# A nanobody against a MoaD/ThiS family protein

The target was a MoaD/ThiS family protein from Methanomicrobiales, or possibly one domain of it. Members of this family are small, ubiquitin-like sulfur carriers.

Target sequence: MPERNKRGNNVIKIRIRAFARFREIFGEETELSVPDGTTLAGALAEFAARSPEGRGALYEPGGALHRYVVLMKNGARIGHASAGADVLREGDELVVYPPVAGG

The binder was a nanobody of 118 residues.

Starting sequence: QVQLQESGGGLVQAGGSLRLSCAASGTTISKYDMGWYRQAPGKERELVAGIMPGGMTIYADSVKSRFTISRDNAKNTVYLQMNSLKPEDTAVYYCAALGSSSFSPDYWGQGTQVTVSS

Folding the sequences together gives this model.
Amino acid sequence: MPERNKRGNNVIKIRIRAFARFREIFGEETELSVPDGTTLAGALAEFAARSPEGRGALYEPGGALHRYVVLMKNGARIGHASAGADVLREGDELVVYPPVAGG
Amino acid sequence: QVQLQESGGGLVQAGGSLRLSCAASGTTISKYDMGWYRQAPGKERELVAGIMPGGMTIYADSVKSRFTISRDNAKNTVYLQMNSLKPEDTAVYYCAALGSSSFSPDYWGQGTQVTVSS
């Protein structure tokens, strides 16, 4: 079990739901406790580290998210460039899923 | 030879309701993540609602509380109940089966048109 923050007072709980191939790798839902002030990008990095396969599934070798990763927060699609500035709140729901073959 | 066939689309006045169905053949959907997507004219196709094998659901913010995705594994069918429809919901709606072995949907339906008049 990962170590929890001692007090939980400066920790928020979020949920990360994973769709399709990501569900196979990460499971369908993970509750993650992160420090207050954590960004979406920071939470994803911690999430990816929980699985030996997970970092490779979400990130390119250079550290950028794979272009095929689609992110949602509370039902709103979030661009990769915005993830580093998107500060999470208690109870936020994140979803990772594969892209649509677009026209 | 997996096929997904959408039905239930049509023309409806704003405030109305429609129920879309997606009947699957050639596979059983019980182990698939299933999704409803839509594509409006001039826009990219977007996820509207998803349902996981365990029953967990997700929704786009624009449809939250108005749309409900469900599945009936015995009928091998996925549904989208659409209430309080708005002109902005006008789109072609697609059913998709999201395989667990790749980072893209395995199968798409042909789509069903939903048109919401104001």

The site on the target comprised a strand bearing R17 and F19, a helical stretch from R21 to I25, nearby A57 and Y68, and the C-terminal segment from V95 onward. Each chain is numbered sequentially, without an antibody numbering scheme. All structures and outcomes here were predicted rather than measured, and real binding may differ.

## CDR3 and the target helix

The first mutant combined S102Y and F103Y in the binder's CDR3. S102 had only grazed target R21, while F103 had lain against a patch formed by target R21, F22, I25, A57 and Y68. In this variant, predicted recognition of the target was greatly improved over the starting design, and it became the current lead.

Y102 took over the whole patch, and Y103 stayed against target Y68. Binder L98 gained packing on target A20 and P98, binder G54 gained a backbone hydrogen bond to target E28, and binder S100 stopped packing on target E24. Adjacent aromatic rings probably covered this largely nonpolar surface better than one, although neither mutation was tested alone.

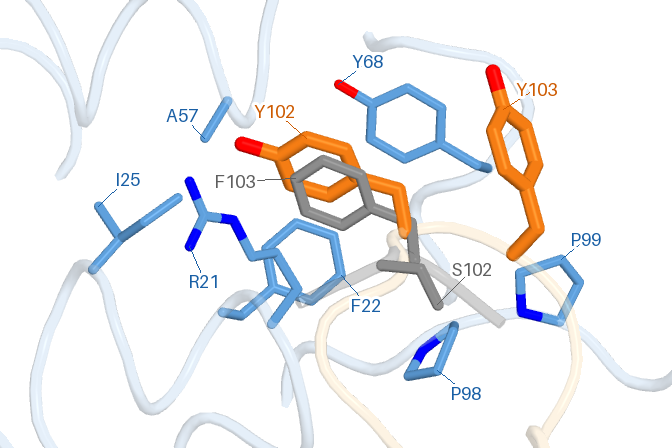
S102Y and F103Y beside target R21, F22, I25, A57 and Y68, with old side chains in gray, new ones in orange and target residues in blue. Dashes in these pictures mark polar contacts in a single prediction; a bond that most other predictions lack is treated as absent in the text.

G99V and S100Y were made together. Binder G99 had brushed target A20 and R21, and S100 had hydrogen-bonded to target E24. Were the binder to take on both, the expected result would be a large loss of binding. The mutant could not be placed reliably on the target and was dropped. Removal of the serine hydrogen bond or a branched side chain within the loop could have been responsible.

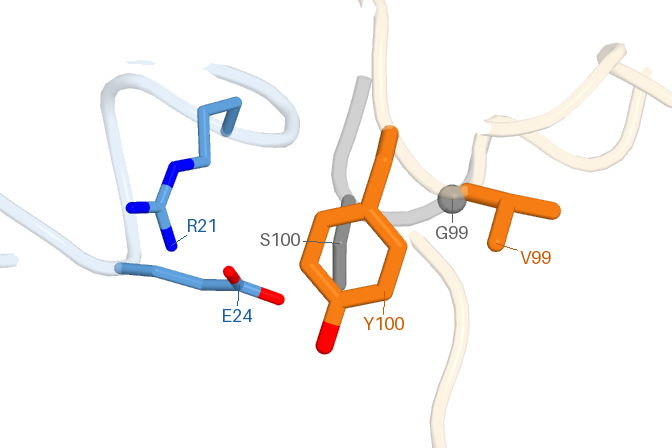
G99V and S100Y, laid onto the earlier design's pose, near target R21 and E24.

L98S was paired with Y102L. Binder L98 had rested on target F19, A20 and P98, and Y102 had covered the patch around target F22. On this prediction, the pair would make binding much weaker, so the current lead stood. No dependable binding geometry emerged. Both mutations reduced the side-chain surface available for nonpolar packing, and either might have sufficed.

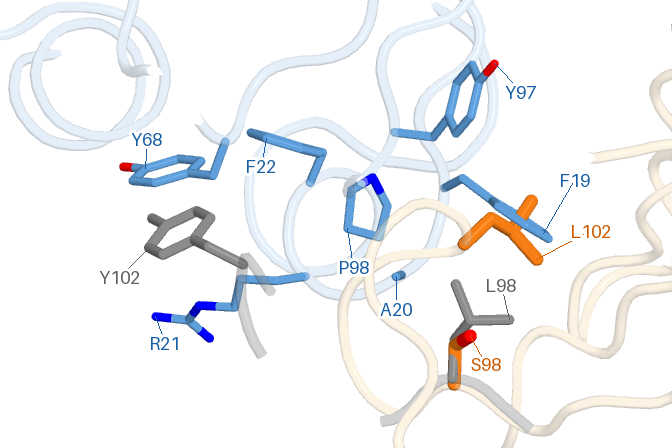
L98S and Y102L, laid onto the earlier design's pose, near target F19, A20, F22 and P98.

P53A in CDR2 came with G99D. Binder P53 had packed against target R23, whereas G99 had made only glancing contact with target A20 and R21. Against the target, this form was predicted to perform far worse than the current lead and was discarded. Its position on the target was uncertain. Losing the proline may have loosened CDR2, or the aspartate may have been repelled by nearby target E24.

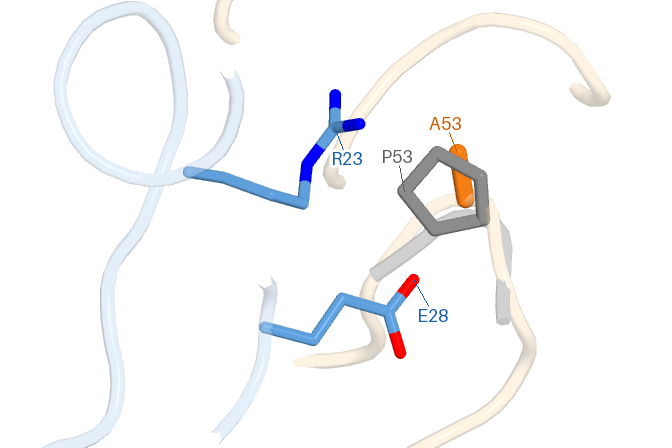
P53A near target R23 and E28.

L98T and S101G followed. Binder L98 had lain on target F19, A20 and P98, and S101 had skimmed target A20, R21 and P98. In this variant, modelled recognition was far poorer than in the current lead, which was retained. No convincing complex was obtained. Threonine is shorter and more polar than leucine, and glycine adds flexibility, so lost packing and a looser loop were both plausible causes.

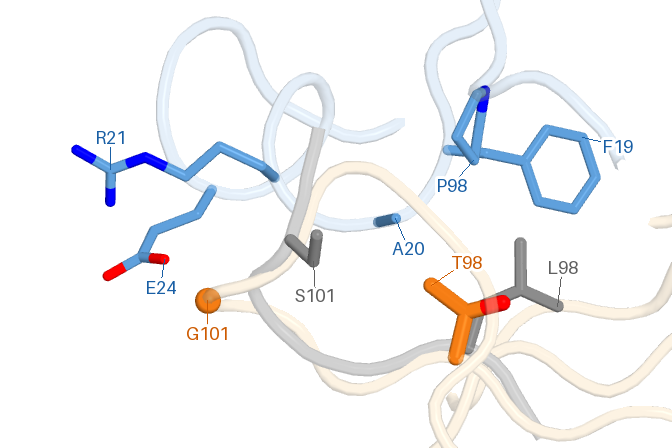
L98T and S101G near target F19, A20, R21 and P98.

## CDR2 and the target strands

I51M altered a binder residue that had scarcely reached target F19. Were the binder to adopt it, the predicted result would be essentially no change in binding, and the current lead was kept. Methionine stayed just as marginal to F19, suggesting that this side chain had little part in recognition.

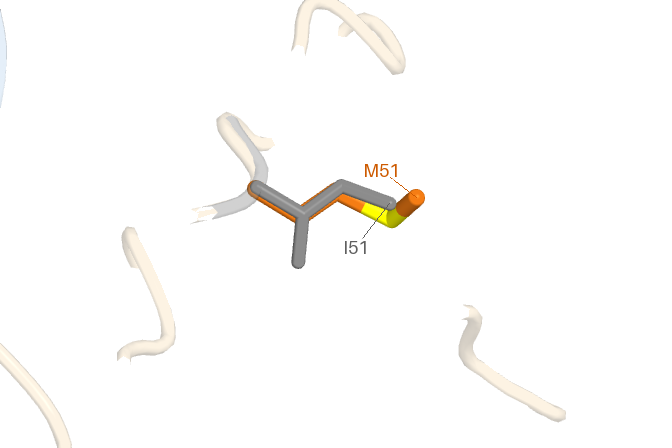
I51M, with no target residue close enough to be drawn.

Y59G removed a binder ring that had been only loosely in touch with target M72 and G75. On this prediction, the mutation would make binding stronger, and the mutant became the current lead. Glycine had the same faint contacts, so the interface offered no explanation for the gain.

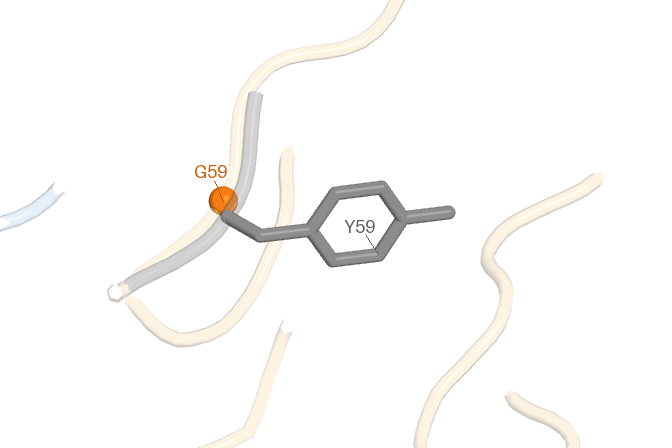
Y59G, with no target residue close enough to be drawn.

P53F replaced the binder proline that had packed on target R23. Against the target, the P53F form was computed to perform far worse than the current lead and was set aside. Phenylalanine still met R23, and binder M52 gained target R17. However, packing was lost between binder D33 and target A20, binder M52 and target R23, and binder M56 and target E28. The larger ring, or the loss of proline's backbone constraint, probably unsettled the neighbouring residues.

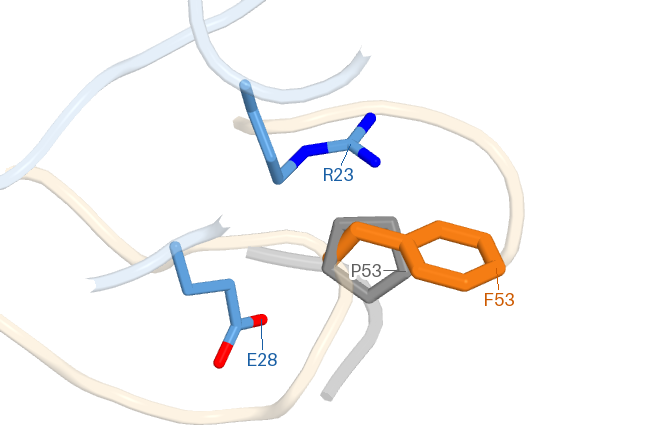
P53F beside target R23 and E28.

I58V was combined with G99R. Binder I58 had packed on target R17, F19 and V95, while G99 had lightly touched target A20, R21 and E24. In this variant, predicted recognition was improved, and it replaced the current lead.

V58 kept target F19 and V95 but released R17, and R99 formed a backbone-to-backbone hydrogen bond with target R21. Binder M52 moved from target R23 onto R17 and A18, and binder K31 gained a backbone hydrogen bond to target R23. Binder D33 lost its packing on target A20, and binder K64 lost a salt bridge to target E93. The smaller valine may have made room for M52, and the new hydrogen bonds may have helped, but the credit could not be divided. Position 99 evidently did not require glycine.

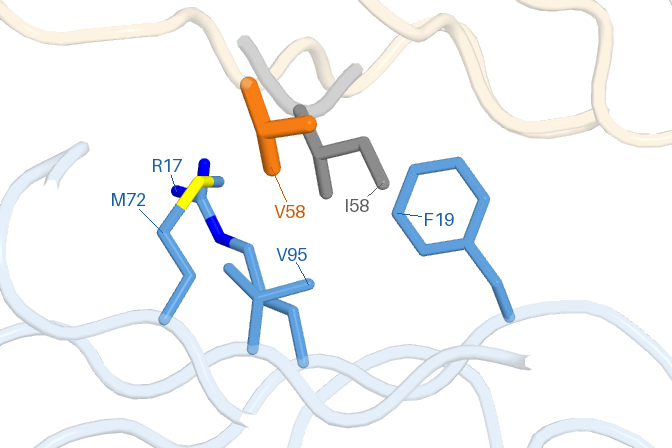
I58V beside target R17, F19, M72 and V95.

M52L and M56V exchanged both CDR2 methionines. Binder M52 had stretched across target R17, A18, F19 and E28, and M56 had lain on target R17 and E29. Were the binder to carry this pair, the expected result would be a large loss of binding, and it was not taken forward. L52 retained only target F19 and E28, and V56 only R17. The shorter, branched side chains apparently lacked methionine's reach along the strands.

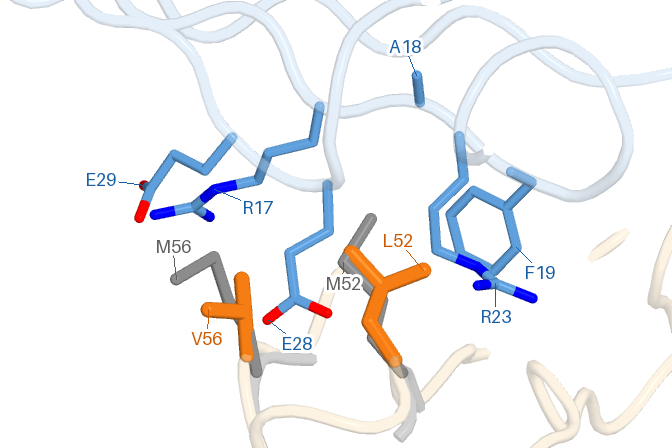
M52L and M56V beside target R17, A18, F19, E28 and E29.

## CDR3 between the target tail and helix

S104T added a methyl group to a binder residue that had packed on target A101. On this prediction, it would make binding much weaker, and the current lead was unchanged. The binder shifted on the target, leaving T104 in only slight contact with target P98 and P99. Binder V58 lost target V95, and binder Y102 lost target Y68. There seemed to be too little room for a branched side chain beside the tail.

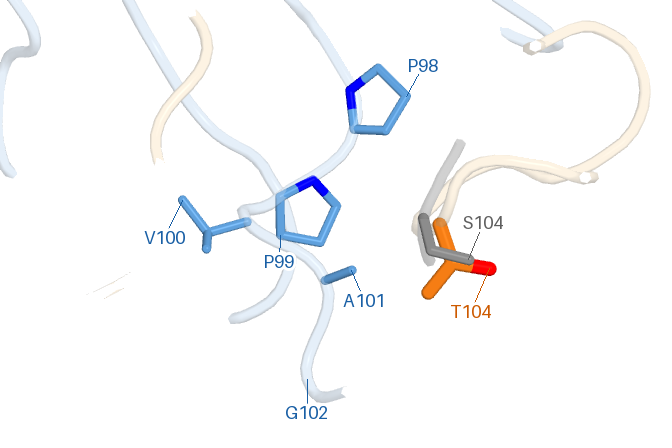
S104T beside the target tail from P98 to G102.

S100R was made with Y102V. Binder S100 had by then only grazed target A20, R21 and E24, while Y102 had still filled the patch around target F22. Against the target, this form was predicted to perform far worse than the current lead and was rejected. No trustworthy pose was found. Valine probably could not cover the patch as the ring had, echoing the Y102L mutant, though arginine may also have been unwelcome near target R21.

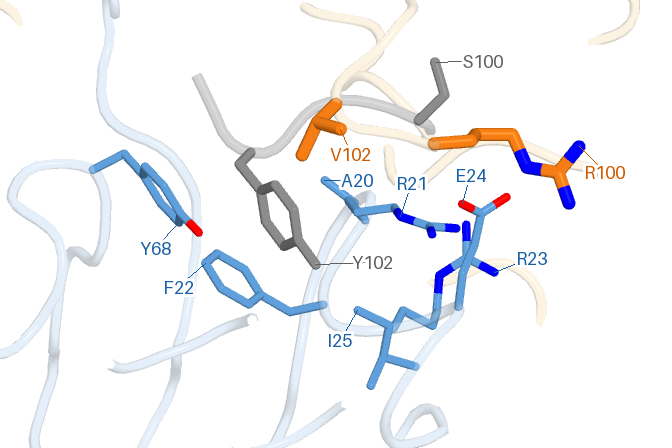
S100R and Y102V, laid onto the earlier design's pose, near target R21, F22, E24, I25 and Y68.

## The surface around target F19 and A20

G54S was paired with L98P. Binder G54 had made a backbone hydrogen bond to target E28, and L98 had packed on target A20 and P98. In this variant, computed recognition was far poorer than in the current lead, which stayed in place.

S54 still hydrogen-bonded to target E28, while the new proline met target F19 and A20 but not target P98. Binder D33 regained packing on target A20, and binder L47 reached target F19. Binder M52 returned from target R17 and A18 to R23, and binder K31 lost its hydrogen bond to R23. Much of the rearrangement that accompanied I58V and G99R was thus undone, perhaps because either mutation restricted the backbone.

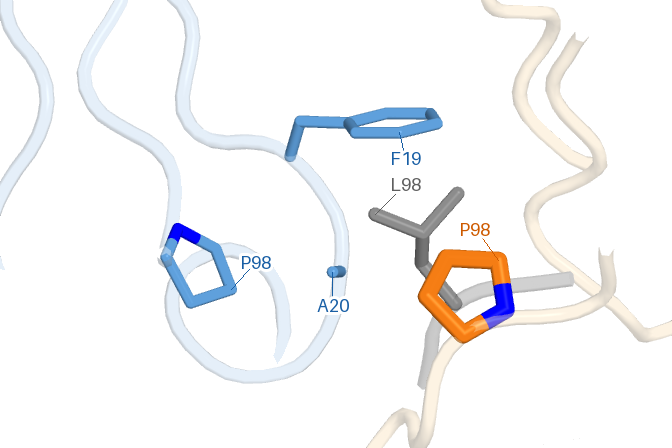
L98P beside target F19, A20 and P98.

D33M changed a CDR1 residue that had packed on target F19 and R23, hydrogen-bonded to the backbone of target A20 and formed a salt bridge with R23. Were the binder to take on D33M, the predicted result would be a severe loss of binding, so aspartate was kept. The mutant had no well-defined pose. Methionine could replace neither the charge nor the strong hydrogen-bond acceptor, which suggested that these polar interactions anchored the binder.

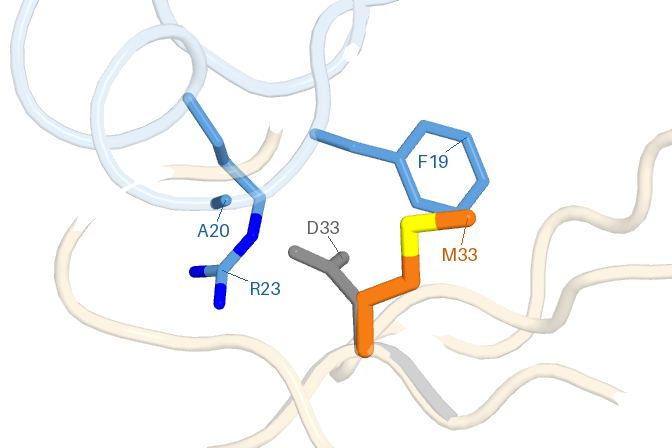
D33M, laid onto the earlier design's pose, near target F19, A20 and R23.

G50I came with S104D. Binder G50 had been at the edge of contact with target F19, and S104 had rested on target A101. On this prediction, the pair would make binding far weaker, and neither mutation was kept. The complex could not be modelled with confidence. Isoleucine may have crowded target F19, while aspartate, like threonine before it, may have been too large beside the tail.

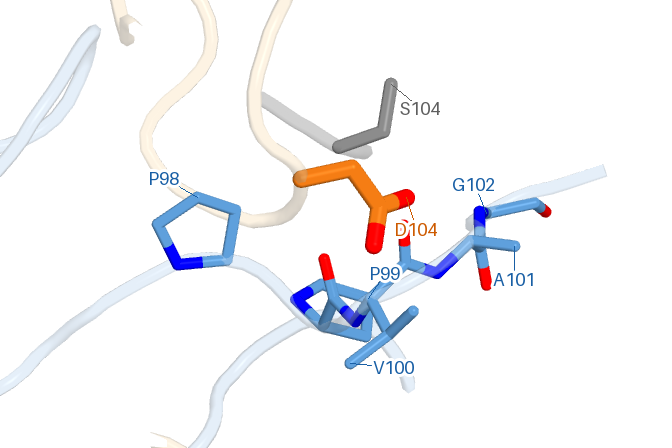
S104D, laid onto the earlier design's pose, beside the target tail from P98 to G102.

L98I was combined with S101L. Binder L98 had packed on target A20 and P98, and S101 had brushed those residues and target R21. Against the target, this form was expected to perform far worse than the current lead and was dropped. Its placement was unreliable. Isoleucine preserved nonpolar character, so its different branching or the added bulk at position 101 was the likelier cause.

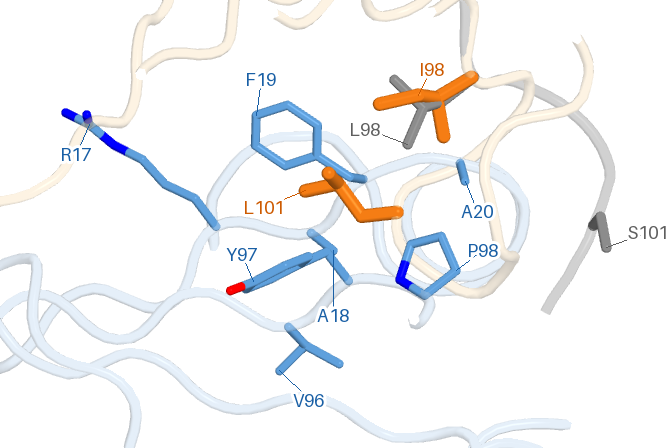
L98I and S101L, laid onto the earlier design's pose, near target F19, A20, Y97 and P98.

## The whole interface

The best design carried I58V, Y59G, G99R, S102Y and F103Y. It was predicted to bind far better than the starting nanobody, and its interface was modelled with confidence.

Final sequence: QVQLQESGGGLVQAGGSLRLSCAASGTTISKYDMGWYRQAPGKERELVAGIMPGGMTVGADSVKSRFTISRDNAKNTVYLQMNSLKPEDTAVYYCAALRSSYYSPDYWGQGTQVTVSS

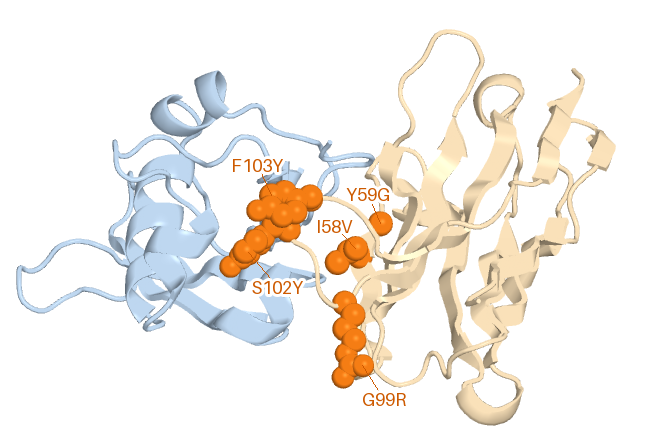
The whole final complex, with the target in pale blue, the binder in pale orange and side chains that differ from the start as orange spheres.

The predictions favored an aromatic ring at binder position 102 on the patch of target R21, F22, I25, A57 and Y68, with binder Y103 alongside. They also favored aspartate at binder position 33, facing target R23 and the A20 backbone, and proline at 53 against R23. Along the target strands, the preferred binder had long, flexible methionines at 52 and 56 and a compact valine at 58. Arginine at 99 came with that valine, and glycine at 59 helped for reasons the contacts did not reveal.

At the target tail, the favored binder kept a small serine at 104, while its Y37, R45, P105 and W108 packed around target V100. Leucine remained the safest choice at binder position 98, although every replacement there came with a second mutation.

The clearest changes to avoid in the binder, each predicted to be costly on its own, were loss of the carboxylate at 33, a bulky ring at 53 and branching at 104. Paired mutations argued more tentatively against aliphatic residues at 102, shorter side chains at 52 and 56, and replacement of the small residues at 50, 54, 100 and 101.